The target was a bacterial methionine aminopeptidase.

Target sequence: MITFKSPSDLAHMRRAGVLVADVLRYLRGLIKPGVDTLSLDRFAEDLIVRGGGRPAFKGYKVPGIRRPFPGTICASINEEVVHGIPSADRILREGDILSVDVGVSVDGWYADAACTYPVGEISDLRRRLLEVTLGGLKAAMGVLREGATVGDVGSAVERVVKGAQMGLVRDYAGHGIGRRLHEAPQIPNYGRPGSGITLKSRMTICVEPMVMTGGEAVRSCDDGWTVVTADGSDAAHFEHTLLVTPDGCEVLTPWED

Starting nanobody, numbered sequentially along the chain: QVQLQESGGGLVQSGGSLRLSCAASRNISEMFSMGWYRQAPGNQRELVASIYKDGFIYYVDSVKGRFTISRDIAENTVYLQMNSLNPEDTAVYYCKGSEDNGVTLKSYWGKGTQVTVSS

The predicted pose of the binder on its target:
């Protein structure tokens, strides 16, 4: 069922969103050459717990995968699209890009967001990848309002990504969010304008483009979680949790501030 | 990994009916959603109907009242009953499953089944 959030519901979601945003903002200052991804994970968890939240990803189980997700964040380096596992052995290097995804609950209400960060000075191609991926998210936010369709949102992302001649991750989608991390409706990063479910005020959704510099095929790694580009090209991921309003949207995860 | 196999497509005259089936390799009661998409020649693949884990159902306006999505948990199969077919329904129909994989929703697709509606 698609749910509409009351002011009280939104108060909880905003608190979860602020914690998500704080994690992503403070991680920006910590992400530099020589830092391992487990240290980033421990920082994120401490911030969430001290802020009165709970990590949403830690301990998550998927049928067919024996090991629950061990991290508070997903930390995905370069060709890793999503679900990179934080590790002391995963040390950031000059020129890397790091995608961090984090989910938080406060009093049983969820928020979810992601950023891709440069590690030191990055190549022109990697810089463009980050710009295009964020641009896709911003284009989706620009069309979002009461009366927009899921297809309007997805086509806005798709137009930016394909206009930049980059690969779009199609097998993963954004989603509704509220009392559960993932709720109806699905929010694909592609679509036809005017198609799909009509979005209404007081719905809360995640839009999360994932973009690749090369082909669009992905594959799962032997660790059971990490997804990489099949051709070894780079990937980036940006996400907001958004409230639909009559004339636009409100960002619940203001990590850009 | 989820494998999806469609069946039940074919040629039918305008006004006729077809029932599409999608057999899944994993328990569909645990899928976030199951759905049907279609792609006519020269067009993008588009959503037709979806059914979510909690029973929420969506239909695109052009098929409301004519098509019915359903699932049989015991047979691990999703159906699309297609009534009052017209030539504009001609397309390859694809089954899609979405799995909650911890961070995002991961989609799986069947290979498709052709539906052709003659005038």
């Amino acid at each position: 069922m698609i749910t509409f959030k009351s002011p009280s519901d939104l108060a909880h979601m905003r608190r979860a969103g602020v914690l998500v945003a704080d994690v992503l903002r403070y991680l920006r200052g910590l992400i530099k050459p020589g830092v391992d991804t487990l240290s980033l994970d421990r920082f994120a968890e401490d911030l969430i717990v001290r802020g009165g939240g709970r990590p949403a990803f830690k301990g998550y189980k998927v049928p067919g995968i024996r090991r629950p997700f061990p991290g508070t964040i997903c930390a995905s380096i370069n060709e890793e699209v999503v679900h990179g596992i934080p590790s002391a052995d995963r040390i950031l290097r000059e020129g890397d890009i790091l995608s961090v995804d984090v989910g938080v609950s406060v009093d049983g209400w969820y928020a979810d967001a992601a950023c891709t960060y440069p590690v030191g000075e990055i190549s022109d191609l990697r810089r463009r990848l980050l710009e295009v991926t964020l641009g896709g998210l911003k284009a989706a936010m620009g069309v979002l309002r009461e009366g927009a369709t899921v297809g309007d949102v997805g086509s806005a992302v798709e137009r930016v990504v394909k206009g930049a001649q980059m690969g779009l991750v199609r097998d993963y989608a954004g989603h509704g969010i509220g009392r559960r991390l993932h709720e109806a409706p699905q929010i694909p990063n592609y679509g036809r304008p005017g198609s799909g479910i009509t979005l209404k005020s007081r719905m809360t959704i995640c839009v999360e483009p994932m973009v690749m510099t090369g082909g669009e095929a992905v594959r799962s790694c032997d660790d059971g979680w990490t997804v990489v580009t099949a051709d070894g090209s780079d990937a980036a991921h940006f996400e907001h949790t958004l409230l639909v309003t009559p004339d636009g949207c409100e960002v619940l995860t203001p990590w850009e501030d | 990994q989820v494998q999806l196999q469609e069946s039940g497509g074919g040629l039918v005259q305008s006004g006729g009916s077809l029932r599409l089936s999608c057999a899944a390799s994993r328990n569909i009661s645990e899928m976030f959603s199951m759905g049907w998409y279609r792609q006519a020649p020269g067009n993008q693949r588009e959503l037709v109907a979806s059914i979510y884990k909690d029973g929420f159902i969506y239909y695109v306006d052009s098929v409301k009242g004519r098509f019915t999505i359903s699932r049989d948990i015991a047979e691990n199969t999703v159906y699309l009953q297609m009534n009052s077919l017209n030539p504009e329904d001609t397309a390859v129909y694809y089954c899609k499953g979405s799995e909650d994989n911890g961070v995002t929703l991961k989609s799986y697709w069947g290979k498709g089944t052709q539906v052709t509606v003659s005038s």

All structures and effects described here were computed by a predictive model, not measured, and real binding may differ.

## Trial 1: F56Y

F56Y, in the binder's CDR2, was a predicted gain for binding. The phenylalanine had rested against M1 and I2 at the target's N-terminus, and the tyrosine did the same. Its added hydroxyl found no hydrogen-bond partner on the target, so the contacts did not explain the improvement. This variant became the baseline.

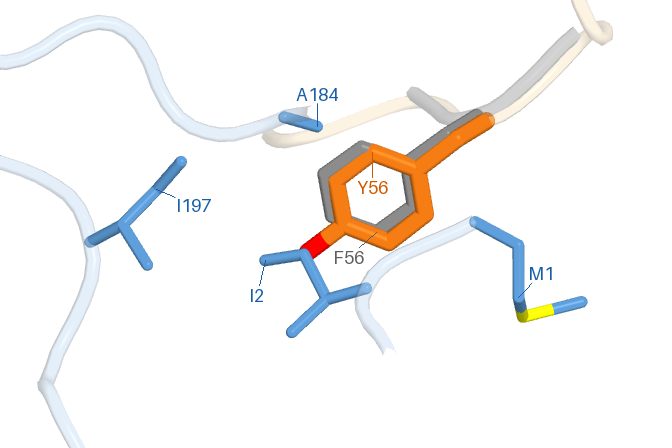
F56Y is shown with the old side chain in gray, the new one in orange, and target residues M1, I2, A184 and I197 in blue. Here and below, any dashes link polar atoms that lie close in one sampled model; the discussion ignores those that don't recur across predictions.

## Trial 2: F32L/Y56F

Given F32L/Y56F, the model expected greatly diminished binding. In CDR1, F32 had lain against the target's H182, E183 and Q186, but the variant could not be placed reliably on the target. Y56F merely restored the starting residue, which had supported a well-defined interface, so suspicion fell on F32L. Leucine probably could not replace the broad, flat face of the ring. The baseline stayed.

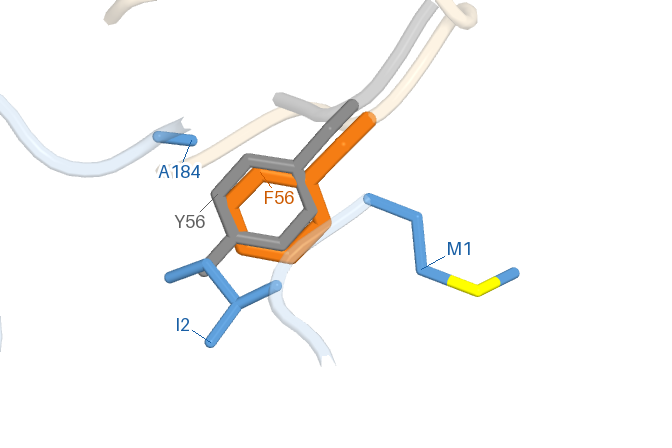
Y56F is shown beside target residues M1, I2 and A184.

## Trial 3: R26F/S107N

The predicted consequence of R26F/S107N was weakened binding. In CDR1, R26 had only grazed the target's P63, and phenylalanine found no stable partner. In CDR3, N107 kept the backbone hydrogen bond to target D171 and added a bond to Q186, but lost serine's close fit against D171.

The binder's K96 also bonded to Q186, while its F32 and S33 lost touch with that residue. This rearrangement may have cost more than it returned, although neither replacement could be blamed alone. Both were dropped.

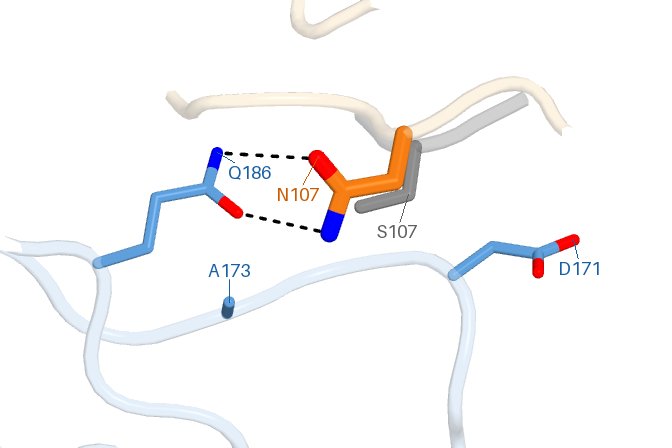
S107N is shown with target residues D171, A173 and Q186.

## Trial 4: N101W/V103Y

There was reason to expect that N101W/V103Y, both in CDR3, made binding much weaker. The binder's N101 had touched target W225, while its V103 sat in a pocket formed by F57, F69, H83 and W225. Tryptophan instead met the target's V62, H83 and Y172. Tyrosine reached toward the target's C74, D101 and D112 and hydrogen-bonded to the backbone of its T72 and G103.

These new contacts did not make a better design. Two large rings may have crowded the pocket, or buried its acidic groups without compensation. Neither replacement was kept.

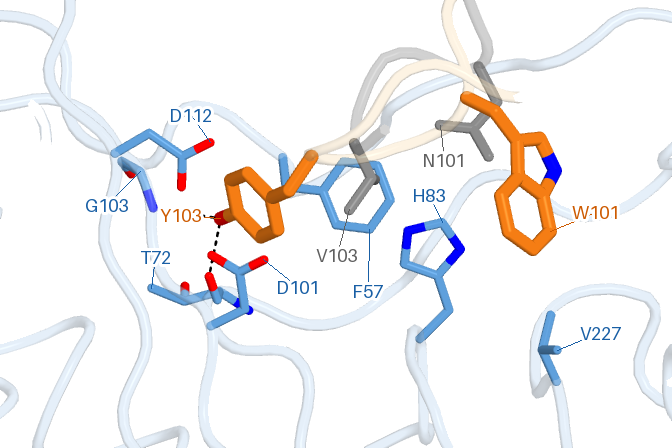
V103Y and N101W are shown among target residues including F57, T72, H83, D101 and D112.

## Trial 5: S33L/V103P

The S33L/V103P variant was predicted to bind more tightly than the baseline. In CDR1, leucine exchanged serine's hydrogen bond to target Q186 for packing against it, and the binder's K96 supplied a hydrogen bond to Q186. In CDR3, proline kept the contacts with target F57 and H83 and the backbone bond to H182, trading F69 and W225 for C74.

Proline is compact and restricts the backbone, so it may have steadied the loop in the pocket. The credit could not be divided between the replacements, and both entered the baseline.

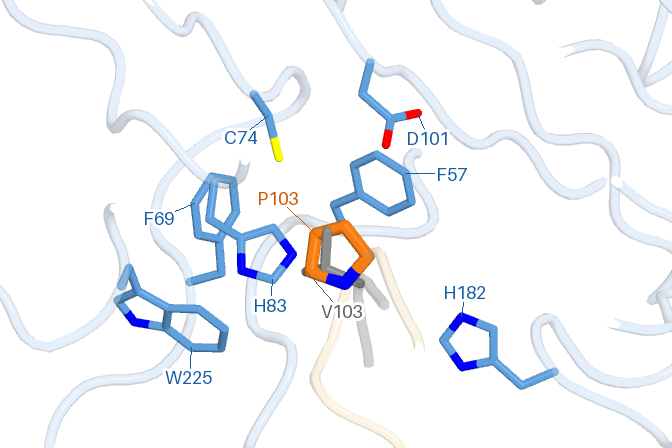
V103P is shown among target residues including F57, F69, C74, H83, H182 and W225.

## Trial 6: T104H

Predicted affinity following T104H turned out about the same. This CDR3 threonine had touched and hydrogen-bonded to the target's H83. Histidine kept that bond, added bonds to the target's D101 and E208, and reached V82, Y172 and H237. Meanwhile, the binder's G102 lost its backbone bond to target H182, and its R26 left P63. Those losses, or the cost of stripping water from polar groups, may have cancelled the gains. T104 stayed.

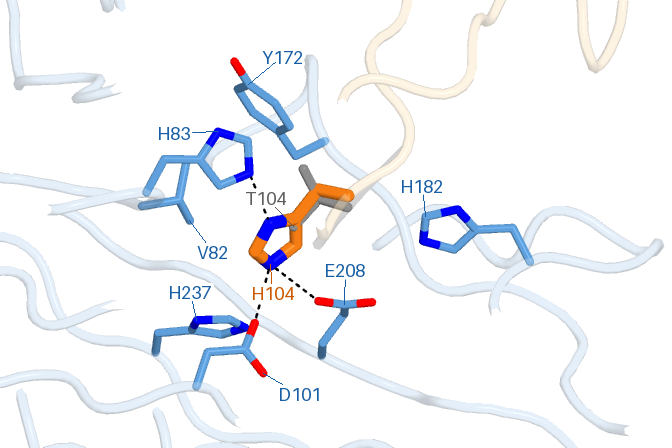
T104H is shown with target residues including H83, D101, Y172, E208 and H237.

## Trial 7: L105R

In the model, L105R was a large loss for binding. This CDR3 leucine had nestled against the target's H175, H182 and Q186 while its backbone bonded to that of A173. With arginine, no dependable binding arrangement emerged. A long, charged side chain was probably a poor fit for a space suited to a compact, nonpolar one. Leucine was retained.

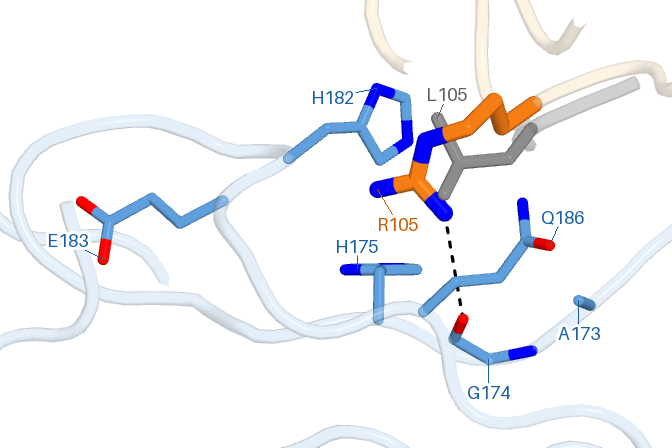
L105R is shown near target residues including A173, H175, H182 and Q186.

## Trial 8: Y58Q

Given Y58Q, the model expected diminished binding. In CDR2, the tyrosine had covered the target's G196 and I197 and hydrogen-bonded to the G196 backbone. Glutamine kept only the I197 contact, and the binder's F32 and G102 also lost contacts. Glycine leaves the backbone exposed, which probably suited a flat ring with a hydroxyl better than a flexible amide. The baseline kept Y58.

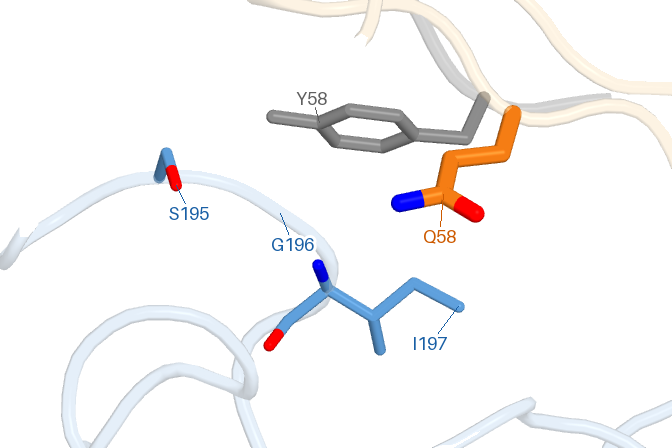
Y58Q is shown beside target residues S195, G196 and I197.

## Trial 9: Y56I

The predicted consequence of Y56I was strengthened binding. In the baseline, this CDR2 tyrosine lay against the target's I2 and I197, whereas isoleucine lay against M1 and I2. The binder's G102 lost its backbone bond to target H182.

A branched aliphatic side chain may have fitted the nonpolar N-terminus better. However, phenylalanine and tyrosine had earlier touched the same residues, so contacts alone did not explain the preference. I56 was carried into the baseline.

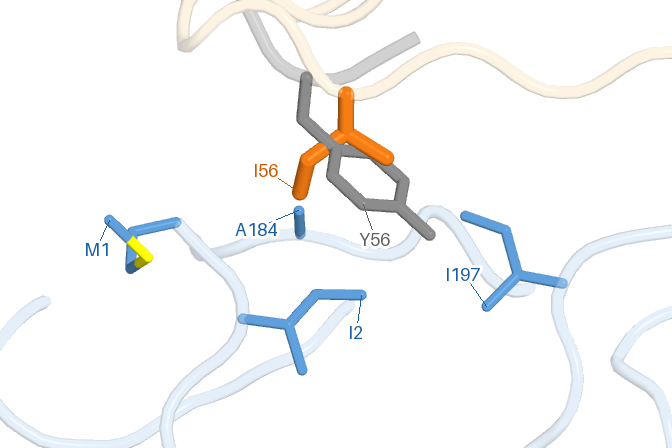
Y56I is shown with target residues M1, I2, A184 and I197.

## Trial 10: L105Y

There was reason to expect that L105Y made binding much weaker. Tyrosine still touched the target's H175 and H182, but lost leucine's contact with Q186 and the backbone bond to A173. The binder's S107 also lost its bond to Q186, and its F32 left H182. The bulky ring probably displaced this stretch of CDR3. Together with the arginine result, this suggested little room for anything longer than leucine, which stayed.

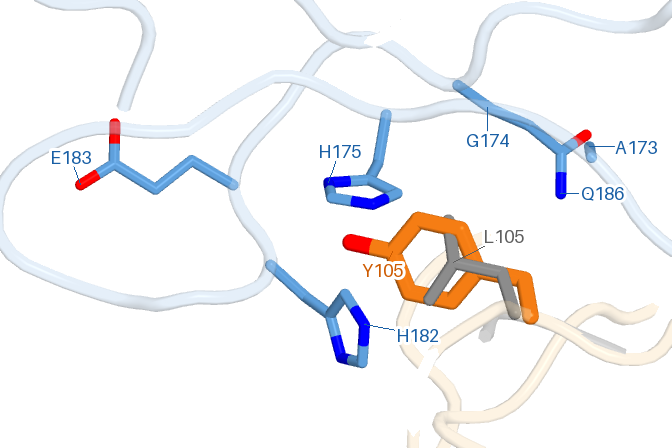
L105Y is shown near target residues including A173, H175, H182 and Q186.

## Trial 11: D100F

The D100F variant was predicted to bind far less tightly than the baseline. This CDR3 aspartate had fitted against the target's Y60 and H182 and hydrogen-bonded to both. With phenylalanine, the model could not settle on a convincing complex. The ring added bulk and could not reproduce the carboxylate's bonds, which likely anchored the loop. D100 was retained.

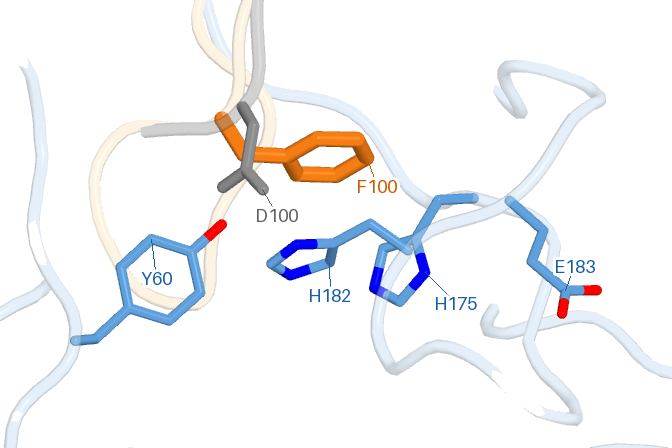
D100F is shown with target residues Y60, H175, H182 and E183.

## Trial 12: R26S

Predicted affinity following R26S was essentially unchanged. In the baseline, this CDR1 arginine touched the target's P63 and hydrogen-bonded to its backbone, while serine made no lasting contact. The arginine's contact had come and gone across earlier variants, consistent with a peripheral interaction of little value. With no gain on offer, R26 stayed.

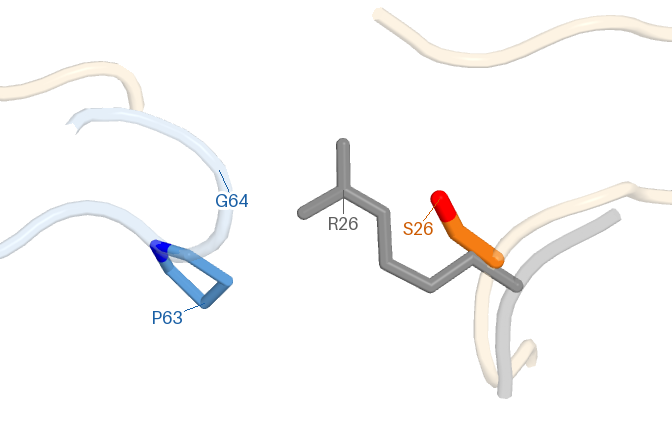
R26S is shown beside target residues P63 and G64.

## Trial 13: Y52F

Y52F was a large predicted loss for binding. This CDR2 tyrosine had rested on the target's A184, P185 and I197 and hydrogen-bonded to the backbone of Q186. Phenylalanine kept only the A184 contact. The binder's F32 and L105 also lost Q186, and its I56 lost I2.

Only a hydroxyl had been removed, so its bond probably positioned the ring and helped hold the neighboring loops against the target. The replacement was rejected.

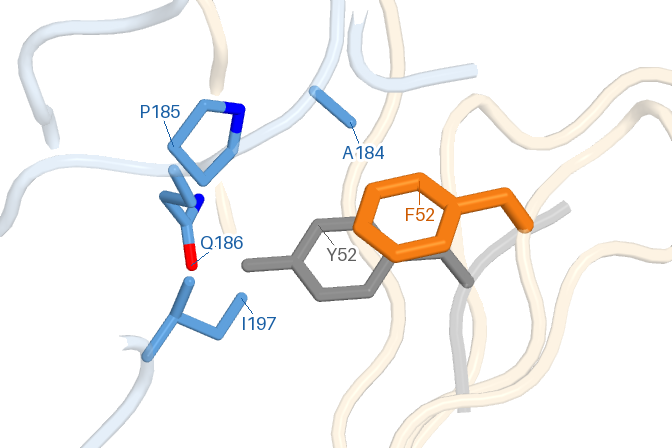
Y52F is shown with target residues A184, P185, Q186 and I197.

## Trial 14: Y52M/Y58F

Given Y52M/Y58F, the model expected sharply diminished binding. Methionine at binder position 52 touched only the target's A184 and lacked the bond to Q186. Phenylalanine at 58 still covered target G196 and I197 but could not bond to the G196 backbone.

Both CDR2 hydroxyls were therefore gone. The previous trial suggested that losing the one at 52 could account for the decline, leaving the effect of Y58F unresolved. Both tyrosines stayed.

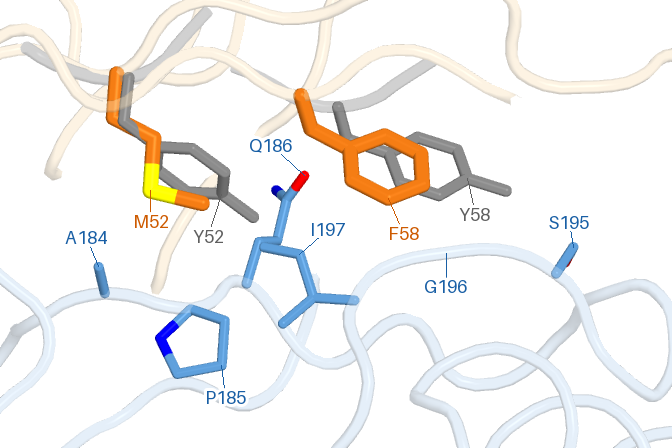
Y52M and Y58F are shown with target residues including A184, P185, Q186, G196 and I197.

## Trial 15: N101Y

The predicted consequence of N101Y was preserved binding. The CDR3 asparagine had only brushed the target's V62, I65, H83, Y172 and W225. Tyrosine settled against all of these except Y172 and bonded to the backbone of target G224, while the binder's D100 lost its packing against Y60. The site evidently had room for a ring, but the gain may have been offset at the neighboring anchor. The baseline kept N101.

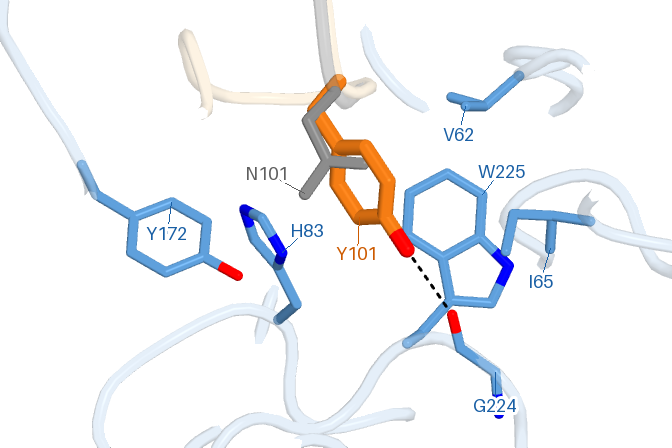
N101Y is shown among target residues V62, I65, H83, Y172, G224 and W225.

## Trial 16: D54E

There was reason to expect that D54E made binding neither stronger nor weaker. In CDR2, aspartate had hydrogen-bonded to the backbone of the target's M1, whereas the longer glutamate formed a salt bridge with target R180. One polar interaction apparently substituted for another of similar worth. D54 stayed.

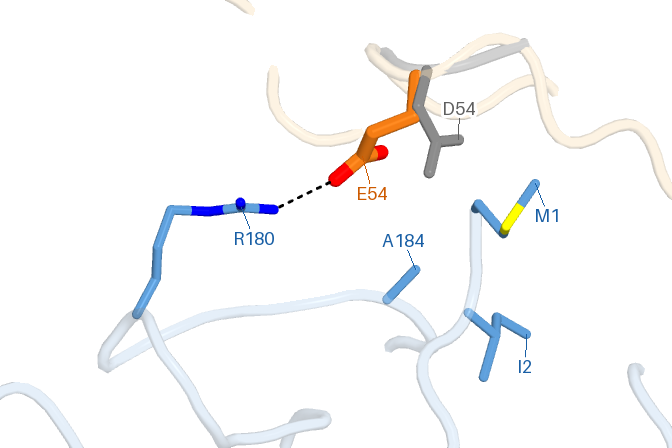
D54E is shown with target residues M1, I2, R180 and A184.

## Trial 17: Y52N/N101Y

The Y52N/N101Y variant was predicted to bind far less tightly than the baseline. Asparagine at binder position 52 gave up all of tyrosine's contacts and touched only the target's M1. Nearby, the binder's I56 lost M1 and I2, and its Y58 lost I197. Y101 again lay against target V62, I65, H83 and W225.

Since N101Y alone had been neutral, Y52N was the likely cause. Asparagine was polar, but probably too short to reach the Q186 backbone. Neither replacement was kept.

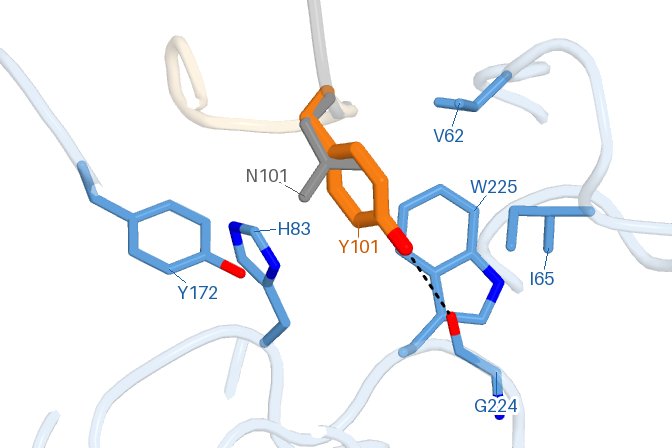
N101Y is shown with target residues V62, I65, H83, Y172, G224 and W225.

## The resulting design

The best design came from trial 9 and differed from the start by S33L/F56I/V103P. It was predicted to bind far better than the starting nanobody, with a confidently modelled interface.

Final sequence: QVQLQESGGGLVQSGGSLRLSCAASRNISEMFLMGWYRQAPGNQRELVASIYKDGIIYYVDSVKGRFTISRDIAENTVYLQMNSLNPEDTAVYYCKGSEDNGPTLKSYWGKGTQVTVSS

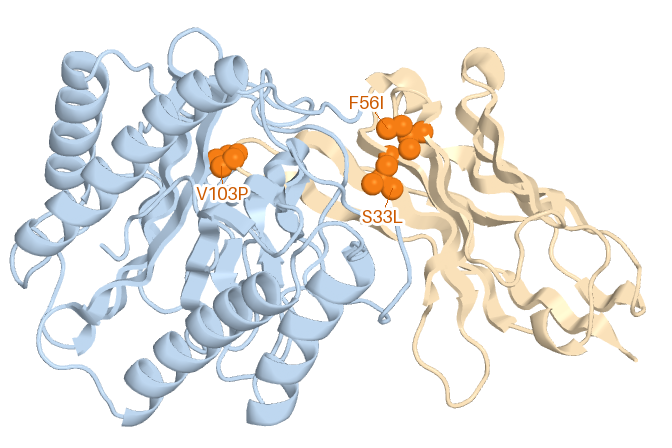
The whole final complex is shown with the target in pale blue, the binder in pale orange, and side chains that differ from the start as orange spheres.

## What the predictions favored

The predictions favored a binder that gripped the target's loop from H182 to Q186 with all three CDRs. Binder position 52 needed tyrosine, apparently for both its ring and its bond to the Q186 backbone. Position 100 favored aspartate, bonded to target Y60 and H182, and position 105 favored leucine, fitted among H175, H182 and Q186. Aromatic residues were preferred at binder position 32, against H182 and E183, and at 58, over G196 and I197.

The favored replacements were nonpolar and modest in size: isoleucine at binder position 56, against the target's N-terminus, and leucine at 33 with proline at 103, tested only as a pair. Binder positions 26, 54, 101 and 104 each tolerated a replacement without predicted benefit.

The predictions argued against removing the hydroxyl at binder position 52, replacing the acid at 100 with a ring, putting long or bulky side chains at 105, or placing large aromatics at 101 and 103 together. Preserving the anchoring hydrogen bonds and the close fit around them counted for more than adding contacts.